Substitutions in a nanobody against a winged helix-turn-helix protein

The target was a winged helix-turn-helix domain-containing protein from Gammaproteobacteria.

Target sequence: MNRKHLSNASANAQRKRLLEALKSLGAVNTLYARDRLNIMAPAPRVKELREQGHLIHTDRISITDQNGFLHRNVARYVLIQLAGEKTEK

Starting nanobody, numbered sequentially along the chain: QVQLVESGGGLVQAGGSLRLSCAASGSTFSKYTMGWYRQAPGKQRDFLAVITSDGSTRYADSVKGRFTISRDNAKNTAYLQMNSLKVEDTAVYYCAATLGRDPPEMYWGQGTQVTVSS

Predicted structure:
Amino acid sequence: MNRKHLSNASANAQRKRLLEALKSLGAVNTLYARDRLNIMAPAPRVKELREQGHLIHTDRISITDQNGFLHRNVARYVLIQLAGEKTEK
Amino acid sequence: QVQLVESGGGLVQAGGSLRLSCAASGSTFSKYTMGWYRQAPGKQRDFLAVITSDGSTRYADSVKGRFTISRDNAKNTAYLQMNSLKVEDTAVYYCAATLGRDPPEMYWGQGTQVTVSS
């Protein structure tokens, strides 16, 4: 058993899931990342995606969850531009 | 700081088309990456489309093929052409501007209502 190797493969898998969600939805907040993408700590993954050259905006939003609890200052990550992206018109 | 004003919203029948405008002032428009977002009641603000300062575009999967973002730097305006509108497209539509730095700073308009009736 080697949890360190599983963690590294998990981080790569997390970045792939996060990037695909960002491409499809345009934005992913921390609650969505945890609940739908199984990413408990999305901020390090976003930092890694930025290091790969993806242009990602972070803002803060308030979300009321399905249980009625308000979550303030929730990070939302907005994909502005993919690394190396040039889109033909 | 850039100021953004959306216009062109209204009531439209399903299957119809609508063109939104986002007029920018107070800064150099040509440097900004421009985006369109929407927010339906009770939902978070969703990404629709973005156009970079050099004209590259990206779309949410839900609107690809139906929506087209464009810009006219001479008029300091970004546009969203919306075709084949569906009832689920009903929302307040917002434009956004950013200089595209990491971390980017986002500026928002006040929104324009689009209502799609069946």

Every structure and binding outcome described here was predicted by computation, and none was measured.

Trial 1. D102E lengthened an acidic side chain in the binder's CDR3. The starting design served as the template, or best design so far, and had no reliable pose from which to assign contacts to Asp102. The substitution was predicted neither to help nor to hurt binding. The pose remained uncertain, and the template was unchanged.

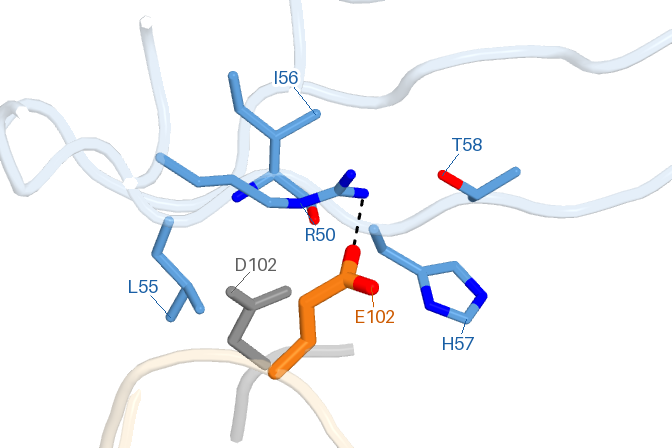
D102E near target Arg50, Leu55 and His57, with the old side chain gray, the new one orange and target residues blue. These views use one predicted model apiece and draw its polar contacts as dashes; a bond that most other predictions lack is treated as absent in the text.

Trial 2. D54W replaced a CDR2 aspartate with a bulky aromatic residue, and M106S shortened a CDR3 methionine. Neither original residue had dependable contacts. Against the target, this form was predicted to perform worse than the template. It also lacked a credible pose, so no structural reason could be given, and it was discarded.

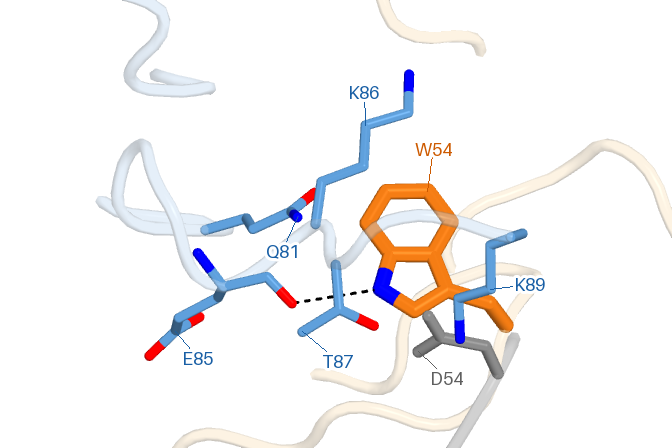
D54W near target Glu85, Lys86 and Thr87.

Trial 3. S56G removed a small polar side chain from CDR2, while G100L added a hydrophobic one to CDR3. The partners of Ser56 and Gly100 were unknown. In the model, the pair rendered the binder less sticky toward the target. With placement still uncertain, neither substitution could be blamed, and the starting design stayed.

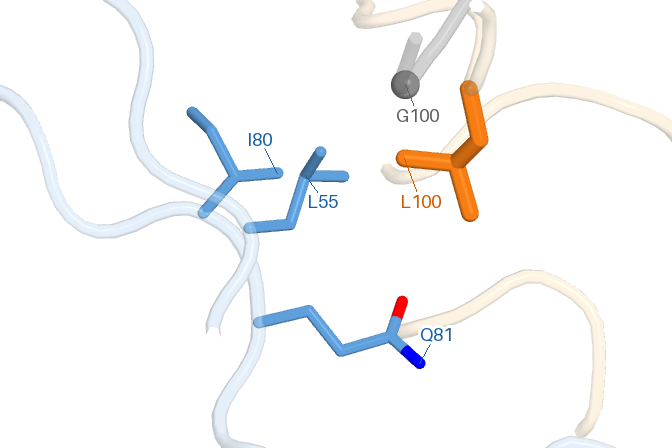
G100L near target Leu55, Ile80 and Gln81.

Trial 4. T33A in CDR1 and D54G in CDR2 trimmed two residues whose contacts were likewise undefined. Binding was evaluated for the pair, which was predicted to help, and the variant became the template. A credible pose emerged: Ala33 grazed target Ile80, and Gly54 formed a backbone-to-backbone hydrogen bond with Lys86 in a target loop. Glycine may have let the backbones approach, while removing a negative charge near target Glu85, but its contribution was not separated from that of Ala33.

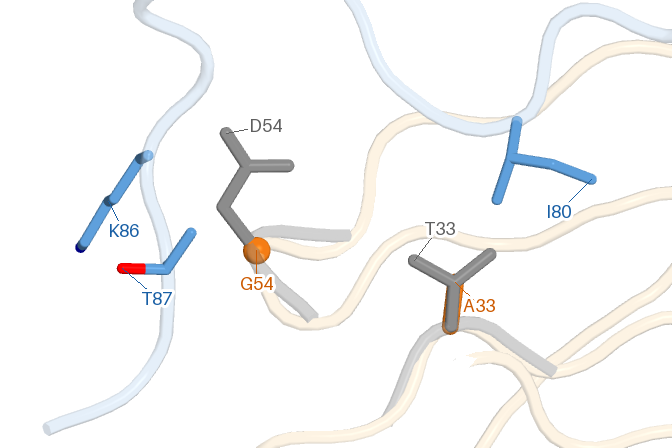
T33A and D54G near target Ile80, Lys86 and Thr87, with the old binder laid onto the new pose.

Trial 5. G54V and R58Q both altered CDR2. Gly54 had held the bond to target Lys86. Arg58 had packed against target Leu79, hydrogen-bonded to the backbone of Leu79 and Ile80, and formed a salt bridge with Glu85. The predicted performance of this form fell far below that of the template, and it was rejected. No reliable pose survived. Valine restricts the backbone, and glutamine lacks arginine's charge and reach, so either could have undone the arrangement.

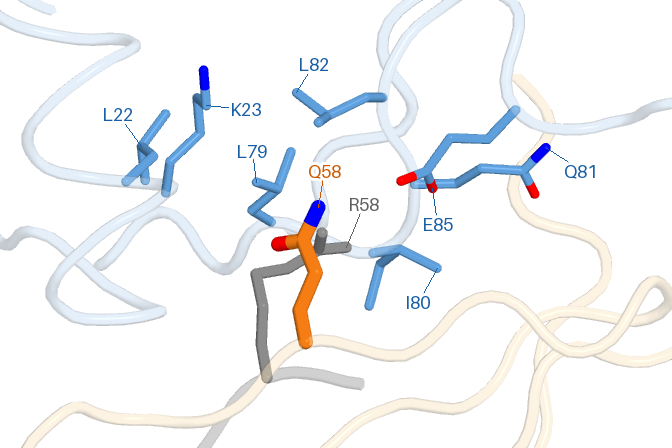
R58Q near target Leu79, Ile80 and Glu85.

Trial 6. A33L and G100S enlarged Ala33 and Gly100, which had lightly brushed target Ile80 and Leu55, respectively. The modelled binder was about as sticky as before, and the template stood. Leu33 packed against target Ile80 and Gln81, Ser100 hydrogen-bonded to that glutamine, and binder Asp61 met target Ser24. However, binder Arg58 lost its salt bridge to target Glu85, which may have offset these gains.

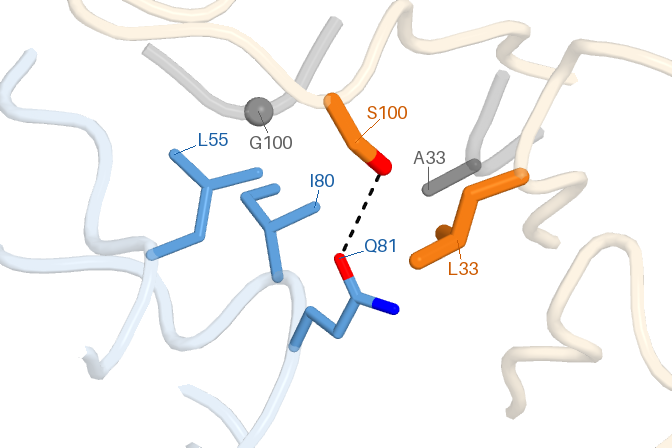
A33L and G100S near target Leu55, Ile80 and Gln81.

Trial 7. S56I replaced the CDR2 serine that had hydrogen-bonded to target Glu85, and D102N neutralized the CDR3 aspartate that had rested against target Arg50. Together they were predicted to help binding, and both entered the template. The binder's Ile56 packed against target Glu85, although binder Arg58 lost its bond to the backbone of target Leu79. Asn102 packed against target Arg50 and Leu55 and hydrogen-bonded to the target backbone at Arg50, His54 and Ile56. An amide can donate hydrogen bonds as well as accept them, which plausibly suited this exposed backbone better than a carboxylate, though neither substitution was tested alone.

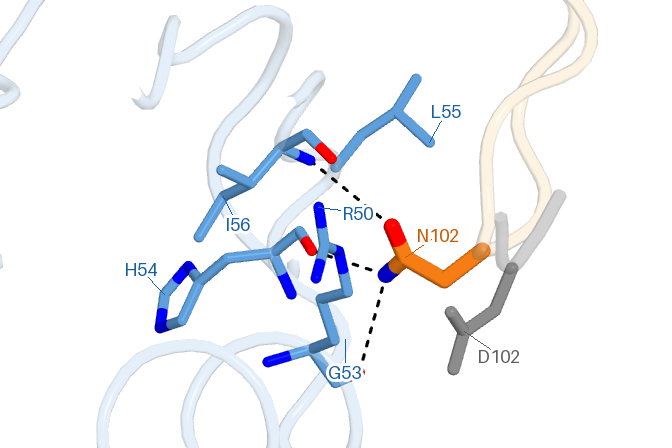
D102N near target Arg50, His54, Leu55 and Ile56.

Trial 8. V50I enlarged a CDR2 valine that had packed against target Ile80, and G100L replaced the glycine that had skimmed target Leu55. Against the target, this form was computed to perform far worse than the template, and it was dropped. Ile50 still met target Ile80, and Leu100 packed against target Leu55 and Thr87. Yet binder Thr52 left target Gln81, and Asn102 lost its packing on target Arg50 and its bond to His54. The combined bulk may have disturbed the fit of both loops.

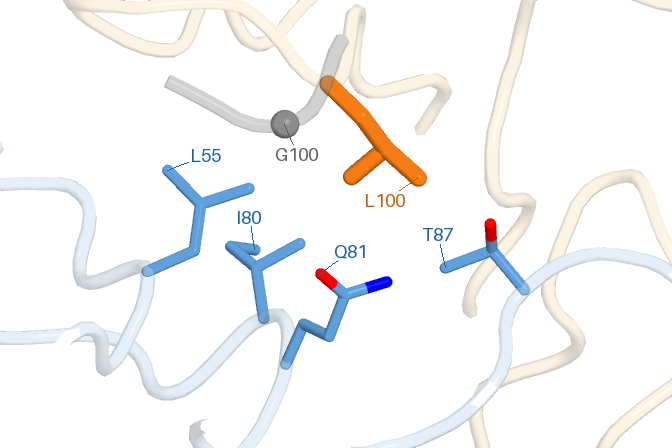
G100L near target Leu55, Gln81 and Thr87.

Trial 9. A33V enlarged the alanine at the edge of target Ile80, and L99M replaced a CDR3 leucine with no persistent target contact. The pair left the binder less sticky in the prediction and was not kept. Val33 packed against target Ile80, while Met99 found no steady partner. Binder Thr52 and Arg58 gained contacts with target Glu85 and Leu79, respectively, but the Arg58 salt bridge disappeared, as did the bond from binder Lys64 to the backbone of target Ser24. Those polar losses may have outweighed the added packing.

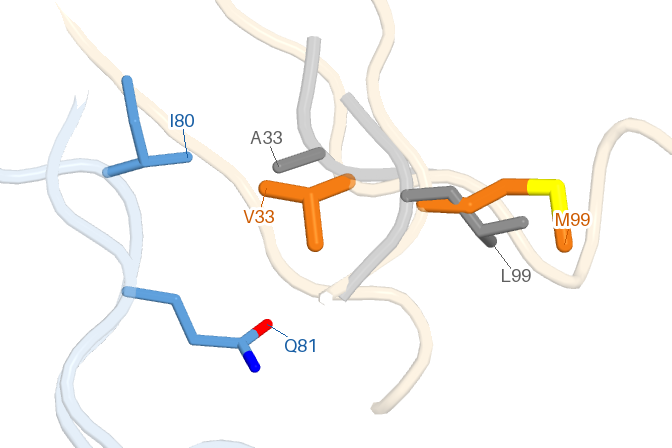
A33V and L99M near target Ile80 and Gln81.

Trial 10. I56Y put an aromatic ring in place of the binder isoleucine that had packed against target Glu85. Binding was evaluated for this single substitution, which was predicted to hurt it severely, so isoleucine stayed. Tyr56 still lay against target Glu85, but binder Val50 lost touch with target Ile80. The larger ring may have displaced CDR2, although this modest change in contacts did not explain the size of the decline.

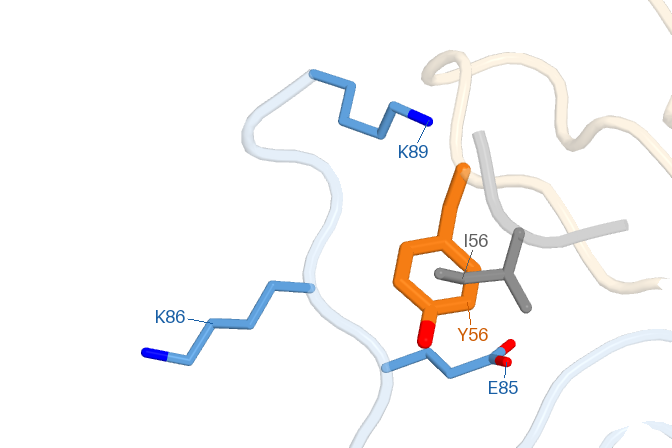
I56Y near target Glu85, Lys86 and Lys89.

Trial 11. L99S and R101K altered CDR3, where Leu99 had lacked a steady partner and Arg101 had only grazed target Leu55. This form was expected to perform worse than the template and was set aside. Ser99 and Lys101 each brushed target Leu55. Binder Arg58 and Asp61 gained hydrogen bonds, while Val50, Lys64 and Asn102 lost contacts with target Ile80, Ser24 and Arg50, respectively. These scattered changes suggested an indirect effect but identified no single cause.

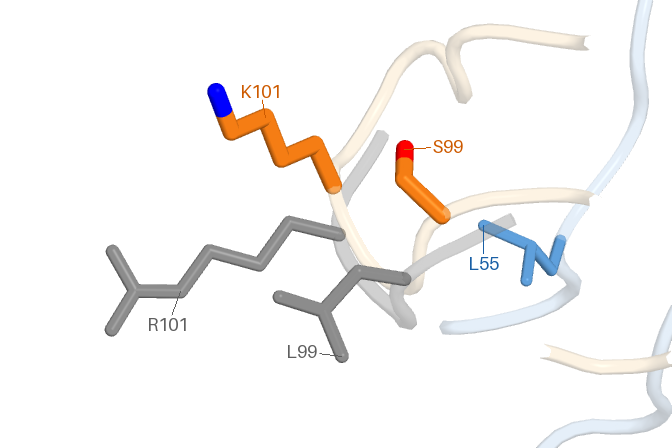
L99S and R101K near target Leu55.

Trial 12. G100I placed a β-branched side chain where Gly100 had made glancing contact with target Leu55. In the model, it rendered the binder less sticky, and glycine was retained. Ile100 packed against target Leu55, but binder Asn102 lost its packing on that leucine and on target Arg50, along with its backbone bond to target His54. Branching close to the main chain may have strained CDR3 at its neighbor's expense.

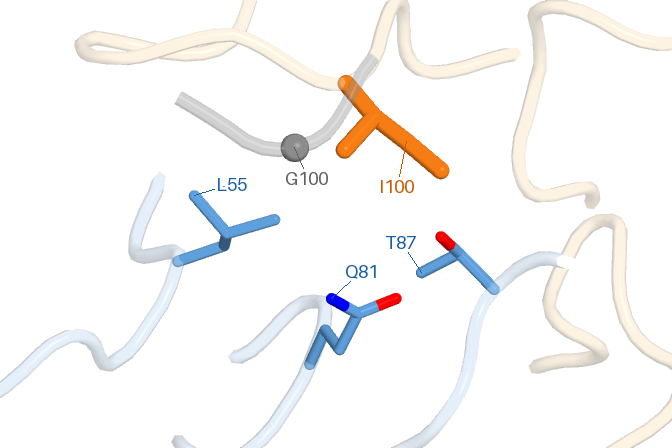
G100I near target Leu55, Gln81 and Thr87.

Trial 13. T52Y enlarged the CDR2 threonine that had packed against target Gln81. The substitution was predicted to hurt binding badly and was rejected. Tyr52 hydrogen-bonded to target Glu85 and the Ile80 backbone, and packed against target Gln81, Glu85 and Thr87. But the pose shifted, separating binder Phe47, Val50 and Ile56 from target Val78, Ile80 and Glu85, respectively. Binder Tyr37 and Gln44 found new partners, while binder Arg45 came close to the like charge of target Arg76. The ring apparently gained its contacts by dislodging the wider interface.

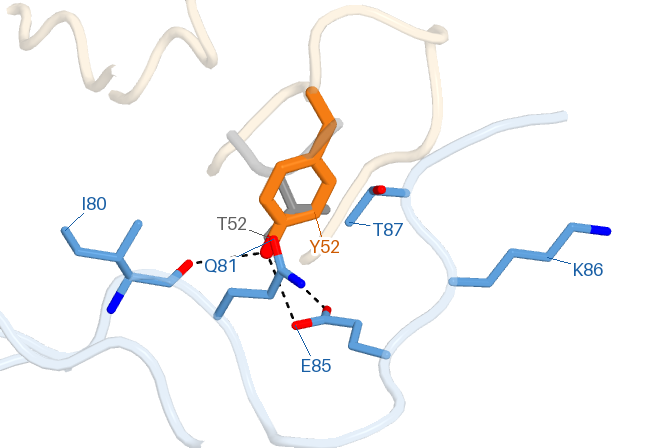
T52Y near target Ile80, Gln81, Glu85 and Thr87.

Trial 14. T52Y was combined with Y59L, also in CDR2. Thr52 had rested on target Gln81, and Tyr59 had skimmed target Leu25 and Gly26. Against the target, this form was predicted to perform worse than the template, which remained in place. Tyr52 made the same contacts as before, Leu59 made no lasting ones, and the pose again shifted with the same packing losses. The decline was milder than with T52Y alone, perhaps because binder Arg45 was not newly brought against target Arg76.

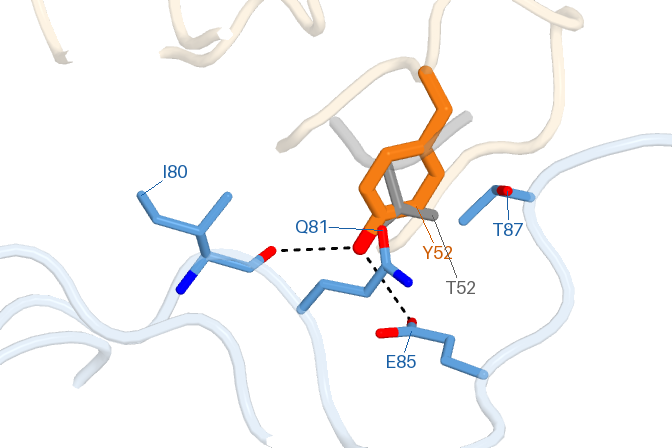
T52Y near target Ile80, Gln81, Glu85 and Thr87.

Trial 15. M106A truncated the CDR3 methionine that had packed against His57 on a target strand. The modelled binder became less sticky, and methionine was kept. Ala106 scarcely reached the histidine, and no other contact changed, suggesting that a long, flexible side chain was needed to cover the ring.

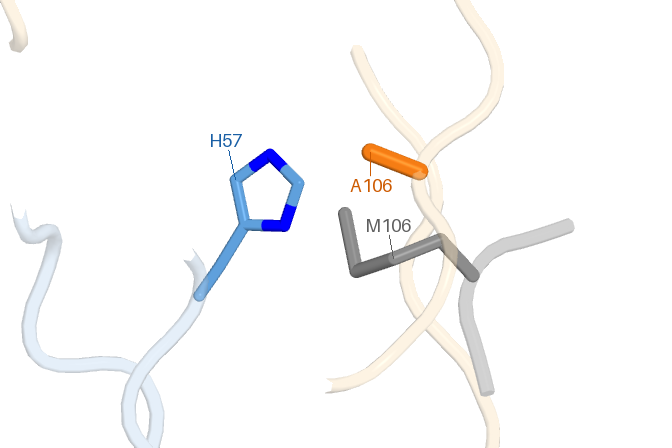
M106A near target His57.

Trial 16. G100L was made alone, replacing the glycine that had lightly touched target Leu55. Binding was evaluated for this substitution, which was predicted to help, and it joined the template. Leu100 packed against target Leu55 and Gln81. This apparently outweighed the loss of contacts from binder Val50 and Arg58 to target Ile80 and from Asn102 to target Arg50. Leucine branches farther from the backbone than isoleucine and may have fitted with less strain, since Asn102 kept its hydrogen bonds. The result implicated V50I, alone or through the combination, in trial 8. The decline in trial 3 had involved both S56G and a different template.

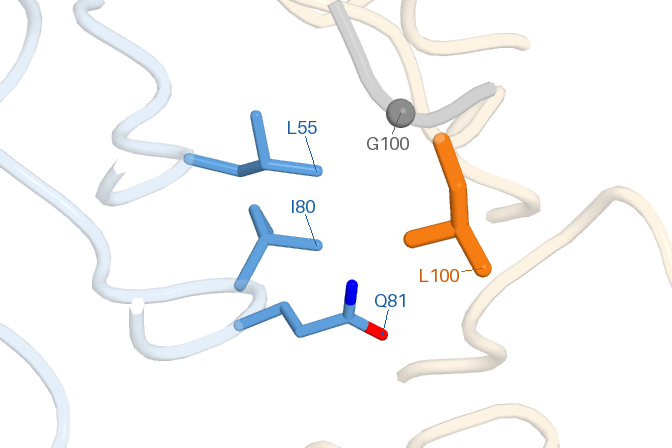
G100L near target Leu55, Ile80 and Gln81.

Trial 17. L99T and R101S introduced small polar residues into CDR3, where Leu99 had no regular partner and Arg101 had merely brushed target Leu55. This form was predicted to perform better than the template, and both substitutions were kept. Thr99 and Ser101 made no more contact than their predecessors, but binder Pro103 now packed against target Arg50, and Pro104 against target Ile80. The pair probably helped the loop settle, although their separate roles remained unknown.

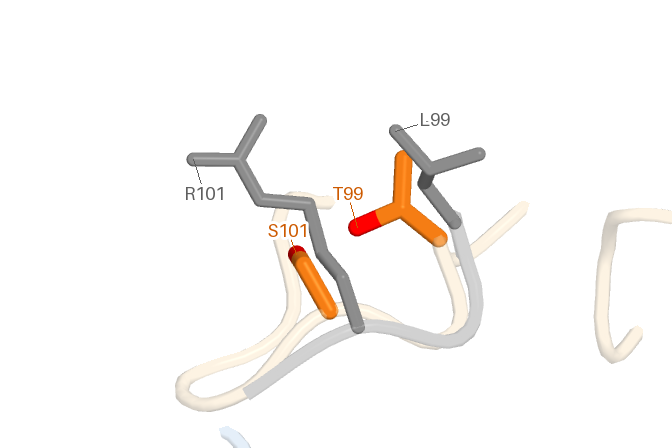
L99T and R101S, with no target residue close enough to be drawn.

The best design overall came from trial 17 and carried T33A, D54G, S56I, L99T, G100L, R101S and D102N. It had a confidently modelled interface and was predicted to bind far better than the starting nanobody.

Final sequence: QVQLVESGGGLVQAGGSLRLSCAASGSTFSKYAMGWYRQAPGKQRDFLAVITSGGITRYADSVKGRFTISRDNAKNTAYLQMNSLKVEDTAVYYCAATTLSNPPEMYWGQGTQVTVSS

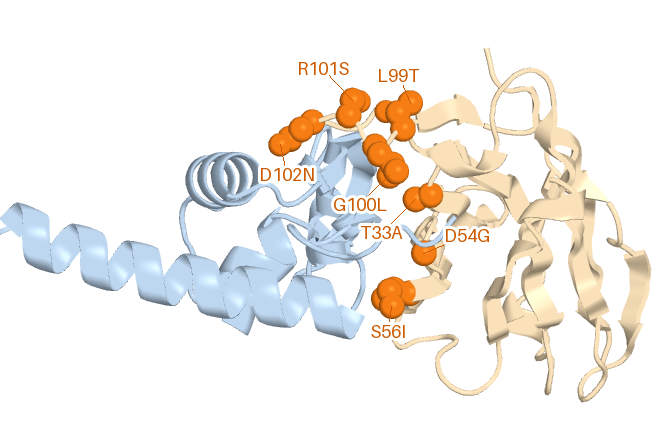
The whole final complex, with the target pale blue, the binder pale orange and side chains that differ from the start as orange spheres.

The predictions favored a CDR3 that covered the target's strand residues with nonpolar side chains: Leu100 on target Leu55, Met106 on target His57, Thr98 on target Ile80, and Pro104 across target Leu55, Ile56, His57 and Ile80. Beside them, the neutral amide of Asn102 bonded to the backbone of target Arg50, and Pro103 packed against that residue. Threonine at 99 and serine at 101 were favored as a pair.

In CDR2, the favored arrangement had compact Thr52 on target Gln81, aliphatic Ile56 on target Glu85, and a long, positive Arg58 that paired with that glutamate and packed against target Lys23, Leu79 and Leu82. Glycine at 54 and alanine at 33 accompanied the first credible pose. The framework completed the interface, with Phe47 on target Gly26, Ala27 and Val78, Gln44 on target Ile61 and Ser62, Asp61 on target Leu25, and hydrogen bonds from Arg45 and Lys64 to target Arg76 and Ser24, respectively.

The predictions disfavored tyrosine at binder position 52 or 56, isoleucine at 100, alanine at 106, V50I alongside Leu100, and G54V together with R58Q. Added bulk was favored only where it appeared to fit without displacing the rest of the binder.